Biochemist: Our target is an mRNA interferase from Micrococcales, a member of a family of enzymes that cut messenger RNA, and the sequence here may be one domain of it. The binder is an antibody Fv, with a heavy chain (HC) and a light chain (LC). Residues are numbered sequentially along each chain.
Target: MIQRGDIVWTDFGEPRGSEPAKIRPSLILQEDWLIRSRITTILTVPLTRNLRRQISPGNVLIPAGITGLDSDSVAIVSQVGTVSREFFEPFPVGSLTGDYLRRVEDGIRLVMGL
Starting antibody: VH: EVQLQESGAELMKPGASVKISCKATGYDITTYQIEWIKQRPGHSLEWIGEIDPGDGETYYNEKVKGKVTFTADASSNTAYMQLSSLTSEDSAVYYCARFTVLRDYWGQGTTLTVSS VL: DIELTQSPATLSVTPGDSVSLSCRASQSIKYNLHWYQQKSHESPRLLIKYVSILMSGIPSRFSGSGSGTDFTLSINSVETEDFGVYFCQQKGWTSITFGGGTKLDIK

Folding the sequences together gives this model.
Amino acid sequence: MIQRGDIVWTDFGEPRGSEPAKIRPSLILQEDWLIRSRITTILTVPLTRNLRRQISPGNVLIPAGITGLDSDSVAIVSQVGTVSREFFEPFPVGSLTGDYLRRVEDGIRLVMGL
Amino acid sequence: EVQLQESGAELMKPGASVKISCKATGYDITTYQIEWIKQRPGHSLEWIGEIDPGDGETYYNEKVKGKVTFTADASSNTAYMQLSSLTSEDSAVYYCARFTVLRDYWGQGTTLTVSS
Amino acid sequence: DIELTQSPATLSVTPGDSVSLSCRASQSIKYNLHWYQQKSHESPRLLIKYVSILMSGIPSRFSGSGSGTDFTLSINSVETEDFGVYFCQQKGWTSITFGGGTKLDIK
Repeated sequence: MIQRGDIVWTDFGEPRGSEPAKIRPSLILQEDWLIRSRITTILTVPLTRNLRRQISPGNVLIPAGITGLDSDSVAIVSQVGTVSREFFEPFPVGSLTGDYLRRVEDGIRLVMGL
Repeated sequence: EVQLQESGAELMKPGASVKISCKATGYDITTYQIEWIKQRPGHSLEWIGEIDPGDGETYYNEKVKGKVTFTADASSNTAYMQLSSLTSEDSAVYYCARFTVLRDYWGQGTTLTVSS
Repeated sequence: DIELTQSPATLSVTPGDSVSLSCRASQSIKYNLHWYQQKSHESPRLLIKYVSILMSGIPSRFSGSGSGTDFTLSINSVETEDFGVYFCQQKGWTSITFGGGTKLDIK
């Protein structure tokens, strides 16, 4: 059901310091063949409604019409990480392709030094 | 066990203000947003808005802007909703709720009656 | 914004009957449609999320279908504990909308 590029409501759980927490949309970055594997976690990037976060290196402002959400958002690339499959809602609200997906990928490369 | 416990029923006069509380037990209230929902007798559920108790960020349904104020107190693990300038249209049951991926948690509801 | 219209407003049935409740969205919401049950003097209870996914503990006599703008909650062989009001809901990031409700009454 979920595939790479999907935007999915995700339960990041209780805050641990400044780590992503609570329920928020996230962008699925795990390759589809790994999503279909037995791996129990999915690599994802959280989104935020706090648009001030767009000024941080690598972050990407994504308009509401592009995400399928009812608000503009920022992908927080430095917070890429894993969440167990059971904490994702079963259906995406939208999916990124093309330019915006590439911008997020480039932001991840920047913050990871790849 | 996660529970949301609301304050008791209120009988108020028009023009007054009231503050309804929602106390969380079984988890730290700053972990998830708290939603507020209104239900007038014989009417549907109406979303009023939400608060993030961790940083105080709020969103209000445009229809109630200026009527409602959300606050939260992390030290008492309690969220609050204040309604001002009460009218008979504010007579309703008010719920607080926590929506998560696995399940919802709802308070028991607070009945507000506004009568002259 | 998105409006949800439920029909009928009231449905009177005898235990054992099978029923369907309708919810229509003012614009496509794809699969973003959830169903709640509210019994008298109780808080709402989530039954089904994303059209057809039964929540844990919900009897298999409940089912949901539809997509886009037209959605249906079905109850096969209504039991006495099923009487109450049923609401559909959609959740956005900045807005939550409920339908007007369908009251399921004993005939």
What does the site look like?

Structural biologist: It is mixed. The target offers basic residues, Lys22 and Arg49, and acidic ones, Asp11, Asp70, Glu86 and Glu89. Between them lie greasy patches: Trp9, Pro25 and Leu47 in one area, Phe87, Pro90 and Phe91 in another. The HC mostly covers Lys22, Asp11 and Arg49, while the LC covers Asp70, the Trp9 area and the stretch from Glu89 to Phe91. Bear in mind that every structure and every verdict on binding here is computed from a modeled interface, not measured.

Biochemist: The first round has two mutations: HC Val101His in CDR-H3 and LC Trp93Gln in CDR-L3. Val101 packs on the target's Asp11, Phe87 and Glu89. Trp93 packs on Trp9, Pro25, Leu47, Thr48, Arg49, Leu69 and Ser73, and its backbone hydrogen-bonds to Arg49 and Asp70. How would you classify the effect on affinity: enhancing, neutral or detrimental?

Structural biologist: Detrimental, by prediction. Gln93 keeps both backbone bonds and adds hydrogen bonds to the target's Ser71 and Ser73, but it no longer packs on Pro25, Leu47 or Thr48. His101 gains a hydrogen bond to Asp11 and loses Glu89. A likely reason is that Gln is too small and polar to fill a pocket that suits Trp, though the two mutations aren't separated. The baseline stays as it was.

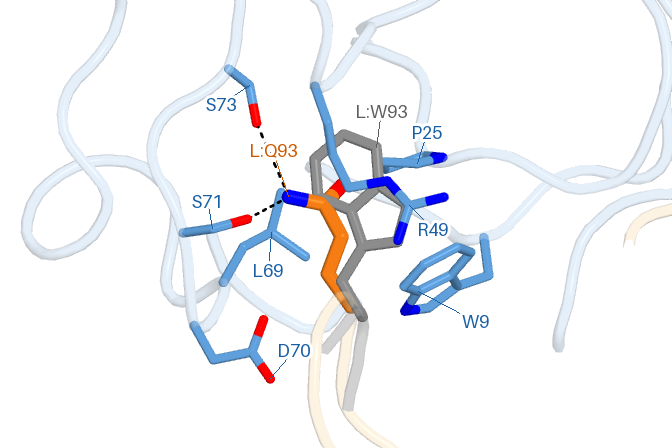
LC Trp93Gln among the target's Trp9, Pro25, Arg49, Leu69 and Asp70, with the old side chain in gray, the new one in orange and the target's residues in blue. Throughout, dashed lines are the polar contacts of just the one model drawn; the text follows the consensus of the predictions, so the two can differ.

Biochemist: The next round has three mutations: HC Thr31Gln in CDR-H1, HC Thr100Val in CDR-H3 and LC Thr94Tyr in CDR-L3. Thr31 packs on the target's Glu14 and Pro15, with a backbone hydrogen bond to Lys22. Thr100 packs on Ile23, and Thr94 hydrogen-bonds to Asp70 through both backbone and side chain. Does the set compromise binding relative to the baseline?

Structural biologist: Yes, it is predicted to compromise it severely. The model can't settle on how this version sits against the target, so there are no new contacts to read. Tyr is much bulkier than Thr and may not fit beside Asp70, but nothing here shows which mutation does the damage. The baseline is unchanged.

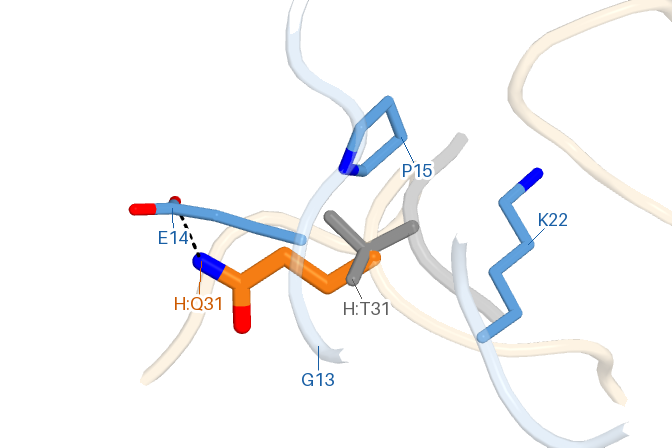
HC Thr31Gln beside the target's Gly13, Glu14, Pro15 and Lys22.

Biochemist: Now HC Tyr59Gln in CDR-H2 and LC Tyr31Asn in CDR-L1. Tyr59 packs on the target's Arg49, and Tyr31 packs on Phe91. Please excuse the basic question, but what does this pair do to affinity?

Structural biologist: It leaves it about where it was, by prediction. Gln59 hydrogen-bonds to Arg49 in place of the packing, while Asn31 makes only slight contact with Phe91. HC Glu50 also loses its salt bridge with Arg49. The new hydrogen bond may offset some of those losses. With no gain, the baseline carries on.

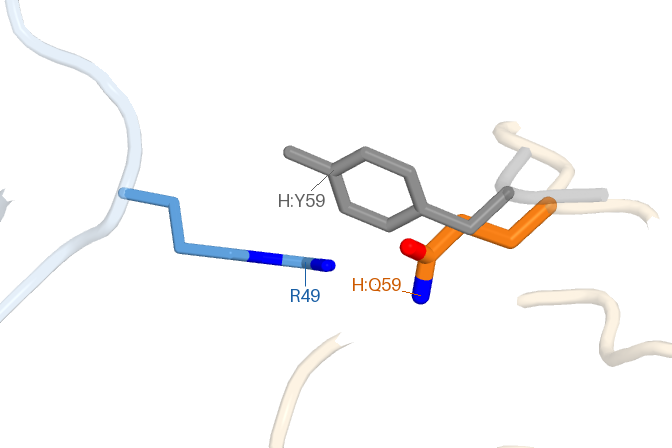
HC Tyr59Gln beside the target's Arg49.

Biochemist: The next two are both in the LC: Lys49Asn, in the framework, and Ser95Arg, in CDR-L3. Lys49 forms a salt bridge with the target's Glu89, and Ser95 only grazes Asp70. True or false: this makes the antibody a weaker binder?

Structural biologist: True, it is predicted to become weaker. Asn49 holds no steady contact with the target, and Arg95 still only grazes Asp70. LC Tyr50 picks up a hydrogen bond to Glu89, but HC Val101 comes away from Asp11 and Phe87. The lost salt bridge is the likeliest cause, since Asn carries no charge to pair with Glu89. The baseline stands.

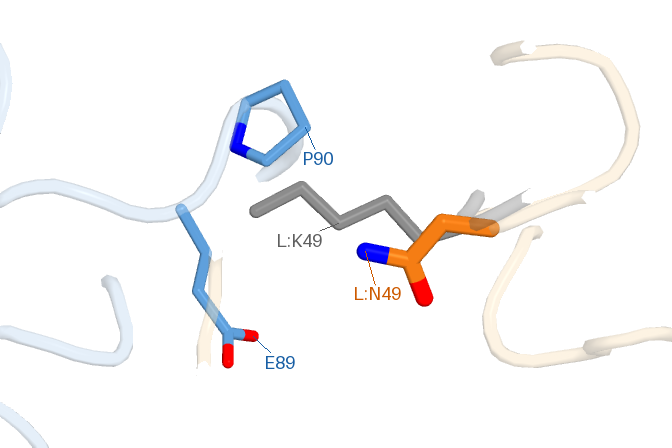
LC Lys49Asn beside the target's Glu89 and Pro90.

Biochemist: This round has HC Gln33Asp in CDR-H1 and LC Trp93Val in CDR-L3. Gln33 lightly touches the target's Lys22 and Ile23, and Trp93 has the extensive contacts we went through earlier. Could the pair give a tighter hold on the target?

Structural biologist: No, the prediction is a looser hold. Val93 keeps the backbone bonds to Arg49 and Asp70 and still packs on Trp9, Arg49 and Leu69, but its contacts with Pro25, Leu47, Thr48 and Ser73 are gone. Asp33 touches Lys22 and Arg49 only lightly, and LC Ser95 gains a hydrogen bond to Asp70. Val is greasy but small, so it probably leaves part of the pocket unfilled. The baseline doesn't move.

Biochemist: Next come HC Thr31Val and HC Tyr32Arg, neighbors in CDR-H1, with LC Tyr50Leu in CDR-L2. Thr31 has its contacts with the target's Glu14, Pro15 and Lys22. Tyr32 hydrogen-bonds to Asp11 and packs on Asp11, Lys22 and Ile23. Tyr50 packs on Glu89, Pro90 and Phe91. Does this raise, lower or preserve binding?

Structural biologist: It lowers it, and by a wide margin, according to the prediction. Again the model finds no dependable placement, so the contacts can't tell us why. One plausible problem is Arg32, which puts a positive charge near the target's Lys22. The three mutations can't be told apart, and the baseline is kept.

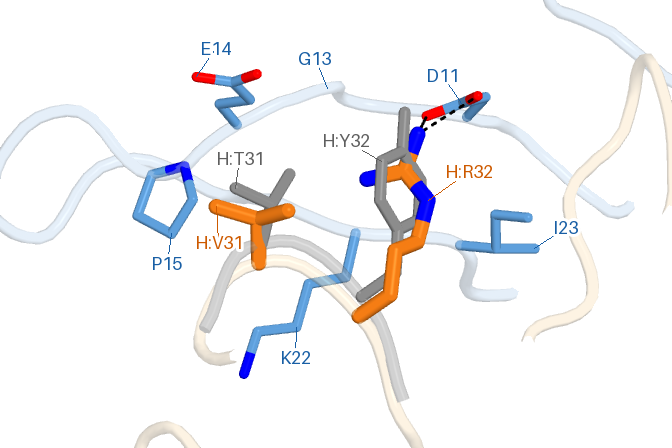
HC Thr31Val and Tyr32Arg near the target's Asp11, Glu14, Pro15, Lys22 and Ile23.

Biochemist: Another three: HC Val101Pro in CDR-H3, LC Tyr50Trp in CDR-L2 and LC Ser95Asn in CDR-L3. Val101 packs on the target's Asp11, Phe87 and Glu89, Tyr50 on Glu89, Pro90 and Phe91, and Ser95 grazes Asp70. Enhancing, neutral or detrimental?

Structural biologist: Neutral, as predicted. Pro101 swaps Phe87 for Ile23. Trp50 keeps the packing of Tyr50, then adds Val93 and a hydrogen bond to Glu89. Asn95 makes a backbone hydrogen bond to Asp70. On paper that is a gain in contacts, and they don't explain why the ranking hardly moves. The baseline remains.

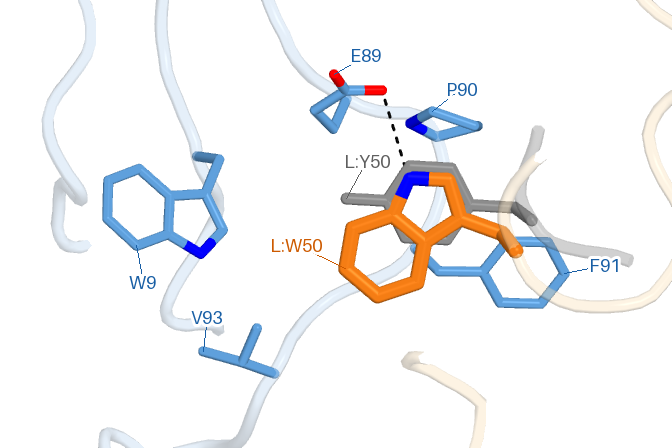
LC Tyr50Trp near the target's Trp9, Glu89, Pro90, Phe91 and Val93.

Biochemist: Here is a single mutation, LC Tyr50Gln, in CDR-L2. The Tyr packs on the target's Glu89, Pro90 and Phe91. Does the change compromise binding relative to the baseline?

Structural biologist: No, it's a predicted improvement, and as the only mutation it owns the result. Gln50 gives up Pro90 but still packs on Glu89 and Phe91, and its side chain hydrogen-bonds to both Glu89 and the backbone of Phe91. Those two polar contacts probably outweigh the lost packing. Gln50 joins the baseline.

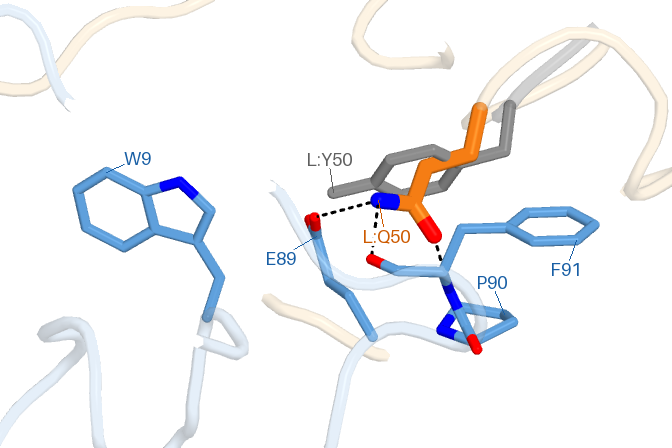
LC Tyr50Gln near the target's Trp9, Glu89, Pro90 and Phe91.

Biochemist: With Gln50 in place, the next round has HC Thr31Ser in CDR-H1 and HC Val101Ile in CDR-H3. Thr31 now packs on the target's Glu14 and Pro15, and Val101 on Asp11, Phe87 and Glu89. Sorry to ask something so simple, but what happens to affinity?

Structural biologist: It is predicted to rise. Ser31 keeps Glu14 but not Pro15. Ile101 packs on Trp9 and Glu89, and no longer on Asp11 or Phe87. The larger greasy side chain reaching Trp9 may help, but the two mutations come together and the contacts don't settle it. Both go into the baseline.

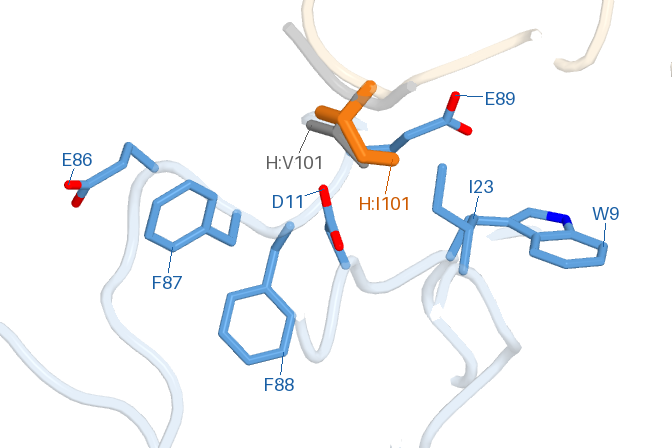
HC Val101Ile near the target's Trp9, Asp11, Ile23, Phe87 and Glu89.

Biochemist: Against that new baseline, the LC takes Lys30Asn in CDR-L1 and Gln50Tyr in CDR-L2, the second restoring the original residue. Lys30 lightly touches the target's Val93 and Gly94. Gln50 has its hydrogen bonds to Glu89 and the Phe91 backbone. True or false: the antibody becomes a weaker binder?

Structural biologist: True, the prediction has it weaker. Tyr50 packs on Glu89, Pro90 and Phe91 but makes neither hydrogen bond, Asn30 has no steady contact, and HC Ile101 lets go of Trp9. Losing the two hydrogen bonds fits the result, though Lys30Asn may share the blame. Gln50 and Lys30 stay in the baseline.

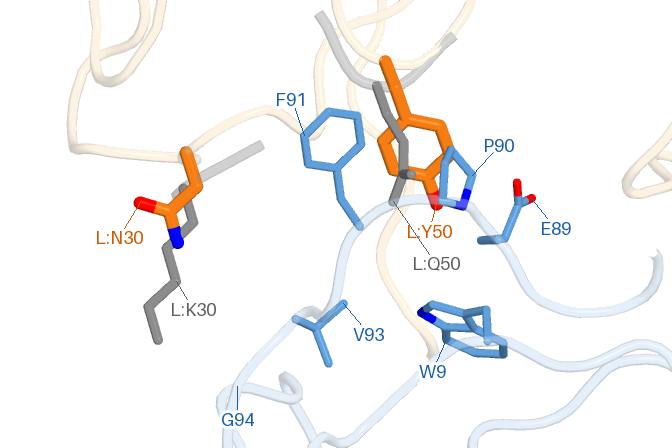
LC Lys30Asn and Gln50Tyr near the target's Glu89, Pro90, Phe91, Val93 and Gly94.

Biochemist: Next, HC Asp52Ser in CDR-H2 and HC Phe99Asn in CDR-H3. Asp52 packs on the target's Lys22 and forms a salt bridge with it, while Phe99 just brushes Ile23. Could this pair tighten the hold?

Structural biologist: No, the predicted hold stays similar. Ser52 barely contacts Lys22 and Asn99 still just brushes Ile23. HC Thr30 loses its backbone bond to Lys22. In return, HC Asp55 forms a salt bridge with Lys22, and HC Gln33 packs on Lys22 and hydrogen-bonds to the backbone of Ile23. Another acid nearby seems able to cover for Asp52. The baseline is unchanged.

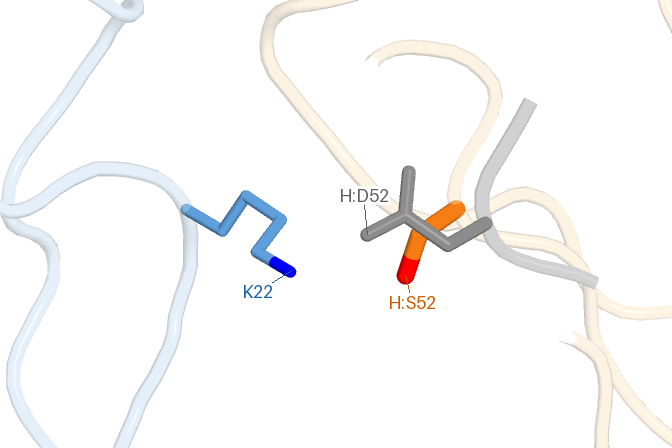
HC Asp52Ser beside the target's Lys22.

Biochemist: Three small changes now: HC Ser31Thr in CDR-H1, HC Thr100Ser in CDR-H3 and LC Ser95Thr in CDR-L3. Ser31 packs on the target's Glu14, Thr100 on Ile23, and Ser95 makes a backbone hydrogen bond to Asp70. Does this raise, lower or preserve binding?

Structural biologist: It lowers it, by prediction. Thr31 still packs on Glu14, and Thr95 even adds a side-chain hydrogen bond to Asp70. Ser100 has only light contact with Asp11 and Ile23, perhaps because it is smaller. That is a thin explanation, and the contacts don't really account for the drop. The baseline holds.

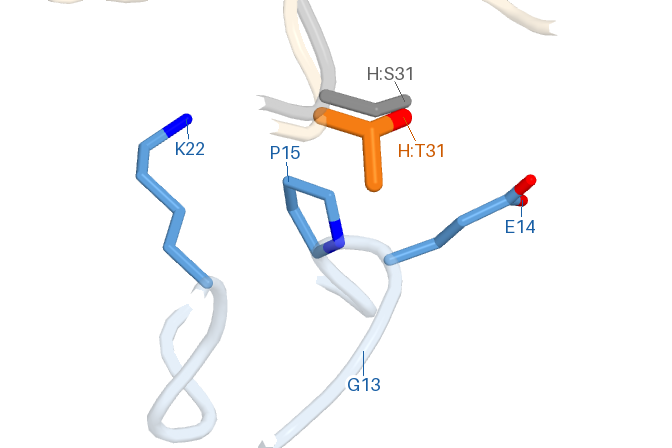
HC Ser31Thr near the target's Gly13, Glu14, Pro15 and Lys22.

Biochemist: This round has HC Tyr32Trp in CDR-H1, LC Lys30Ile in CDR-L1 and LC Lys49Trp in the framework. Tyr32 hydrogen-bonds to the target's Asp11 and packs on Asp11, Lys22 and Ile23. Lys30 grazes Val93 and Gly94, and Lys49 has its salt bridge with Glu89. How do you classify it?

Structural biologist: Detrimental, and strongly so in the prediction. The model doesn't commit to any one arrangement, so there are no reliable contacts to compare. Two positive charges disappear from the LC, including the partner of Glu89, which may well matter. The individual effects can't be separated. The baseline stays.

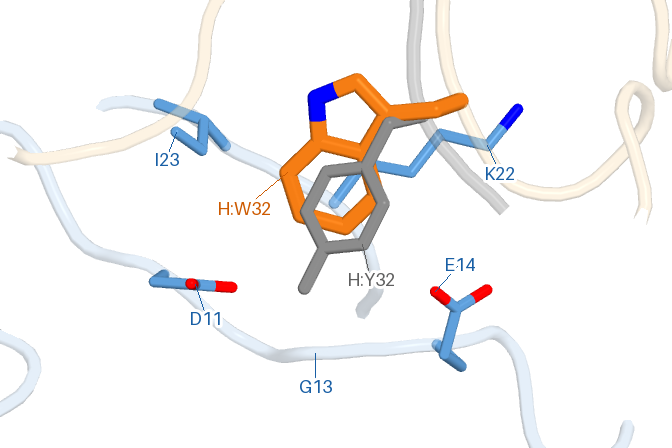
HC Tyr32Trp near the target's Asp11, Gly13, Glu14, Lys22 and Ile23.

Biochemist: Now HC Ser31Gln in CDR-H1 with LC Gln50Leu in CDR-L2. Ser31 packs on the target's Glu14, and Gln50 hydrogen-bonds to Glu89 and the Phe91 backbone. Is binding compromised relative to the baseline?

Structural biologist: Yes, badly, as predicted. Gln31 actually gains contacts, packing on Glu14 and Pro15 with a hydrogen bond to Glu14. Leu50 packs on Glu89, Pro90 and Phe91 but can't hydrogen-bond through its side chain. HC Ile101 also loses Trp9, and LC Ile53 loses Phe91. The missing polar contacts at LC 50 are a fair suspect, but they hardly explain so large a fall. Neither mutation is kept.

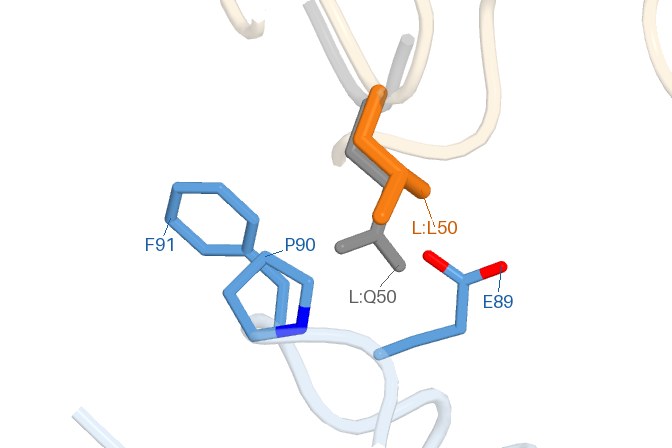
LC Gln50Leu near the target's Glu89, Pro90 and Phe91.

Biochemist: Another single mutation at that position: LC Gln50Arg. The same two hydrogen bonds are at stake, along with packing on the target's Glu89 and Phe91. Basic question again: what does it do to affinity?

Structural biologist: It reduces it, in the prediction. Arg50 forms a salt bridge with Glu89 and packs on Phe91, but the hydrogen bond to the Phe91 backbone is gone. The added charge apparently doesn't make up for that, perhaps because LC Lys49 already pairs with Glu89. Gln50 stays in the baseline.

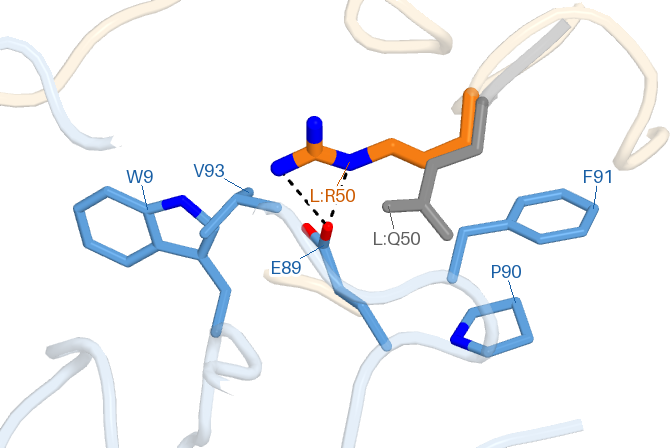
LC Gln50Arg near the target's Trp9, Glu89, Pro90, Phe91 and Val93.

Biochemist: Three more: HC Leu102Lys in CDR-H3, LC Tyr31His in CDR-L1 and LC Ile53Tyr in CDR-L2. Leu102 barely reaches the target's Glu86, Tyr31 packs on Phe91, and Ile53 packs on Pro90 and Phe91. True or false: this makes a weaker binder?

Structural biologist: False, it is predicted to become a stronger one. Lys102 packs on Glu86 and forms a salt bridge with it. His31 has no steady contact, and Tyr53 packs on Pro90 alone. Since the LC changes lose contacts, the new pairing of opposite charges is the likeliest source of the gain, though this round doesn't isolate it. All three enter the baseline.

Biochemist: On that baseline, HC Thr100Gly in CDR-H3 comes with LC Gln50Tyr in CDR-L2, the original residue once more. Thr100 packs on the target's Ile23, and Gln50 has its hydrogen bonds to Glu89 and the Phe91 backbone. Could this give a tighter hold?

Structural biologist: Yes, a tighter hold is predicted. Gly100 only skims Ile23 and Glu89. Tyr50 trades its predecessor's hydrogen bonds for packing on Glu89, Pro90 and Phe91. Elsewhere, HC Ile101 now packs on Asp11 and Phe87, and LC His31 packs on Phe91. That wider greasy and aromatic packing may be what helps, but the two mutations aren't separated. Tyr50 did worse than Gln50 in two earlier comparisons, so its value seems to depend on its surroundings. Both mutations are carried forward.

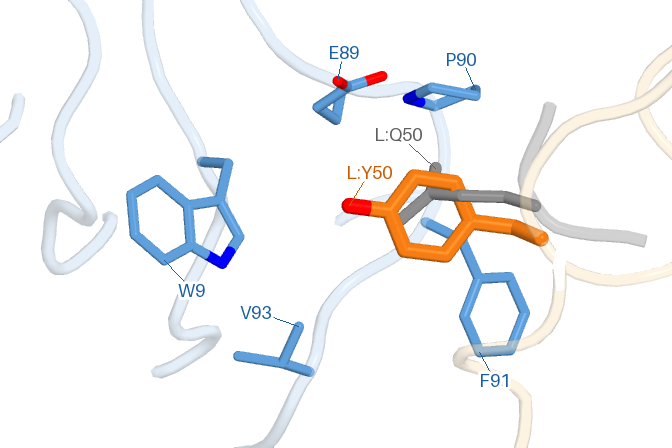
LC Gln50Tyr near the target's Trp9, Glu89, Pro90, Phe91 and Val93.

Biochemist: This one has HC Thr30Asp and HC Tyr32Leu in CDR-H1, with LC Thr94His in CDR-L3. Thr30 makes a backbone hydrogen bond to the target's Lys22. Tyr32 has its contacts with Asp11, Lys22 and Ile23, and Thr94 bonds to Asp70 through backbone and side chain. Raised, lowered or preserved?

Structural biologist: Lowered, and by a lot, the prediction says. Asp30 keeps the backbone bond. Leu32 packs only on Ile23, having no polar group to offer Asp11. His94 keeps its backbone bond to Asp70 but moves its side-chain hydrogen bond to Ser71. HC Ser31, Ile101 and Lys102 each lose some packing too. The loss at Tyr32 is a reasonable suspect, not a proven one. The baseline stays put.

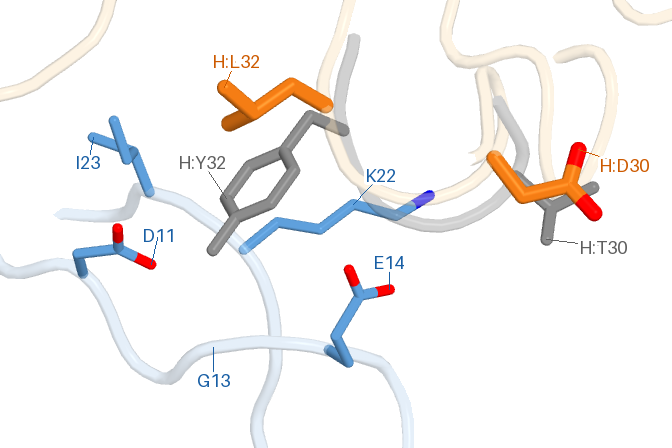
HC Thr30Asp and Tyr32Leu near the target's Asp11, Gly13, Glu14, Lys22 and Ile23.

Biochemist: That was the last round. Which design ends up on top?

Structural biologist: The baseline from the Thr100Gly and Gln50Tyr round, predicted to bind far better than the start. It differs by HC Thr31Ser, Thr100Gly, Val101Ile and Leu102Lys, and by LC Tyr31His and Ile53Tyr. LC 50 is back to its original Tyr.
Final antibody: VH: EVQLQESGAELMKPGASVKISCKATGYDITSYQIEWIKQRPGHSLEWIGEIDPGDGETYYNEKVKGKVTFTADASSNTAYMQLSSLTSEDSAVYYCARFGIKRDYWGQGTTLTVSS VL: DIELTQSPATLSVTPGDSVSLSCRASQSIKHNLHWYQQKSHESPRLLIKYVSYLMSGIPSRFSGSGSGTDFTLSINSVETEDFGVYFCQQKGWTSITFGGGTKLDIK

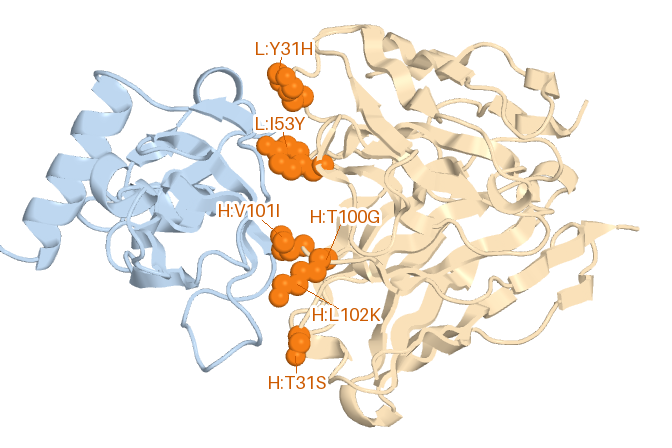
The whole final complex, with the target in pale blue, the antibody in pale orange and the side chains that differ from the start as orange spheres.

Biochemist: So what does this target want from a binder?

Structural biologist: The predictions favor a large aromatic at LC 93, where Trp fills the pocket around Trp9, Pro25 and Leu47; Gln and Val both come with weaker predicted binding. They favor positive charge facing the target's acids: Lys at LC 49 for Glu89, and probably Lys at HC 102 for Glu86. They also favor keeping Tyr at HC 32, which both packs and hydrogen-bonds to Asp11, since Arg, Trp and Leu there all appear in rounds that fall sharply. LC Thr94, bonded to Asp70, has a similar record with Tyr and His. Those mutations always had company, so the evidence is suggestive.

Near Lys22 and Arg49, acidic and polar residues suit the surface, but HC 52 and HC 59 tolerate some change. At HC 31, small Ser is in the best design, while Gln and Val appear only in steep losses. At HC 101, a greasy Ile is favored, with His in a weaker round and Pro in a neutral one. HC 100 accepts Gly in the best design, whereas Val and Ser came with losses.

LC 50 is the subtle one. Gln beats Tyr in the starting context, Tyr returns in the best design, and Arg loses on its own, so it needs retesting whenever its neighbors change. What to avoid, on these predictions, is shrinking Trp93, removing the charge at Lys49, or assuming that an extra contact always means tighter binding.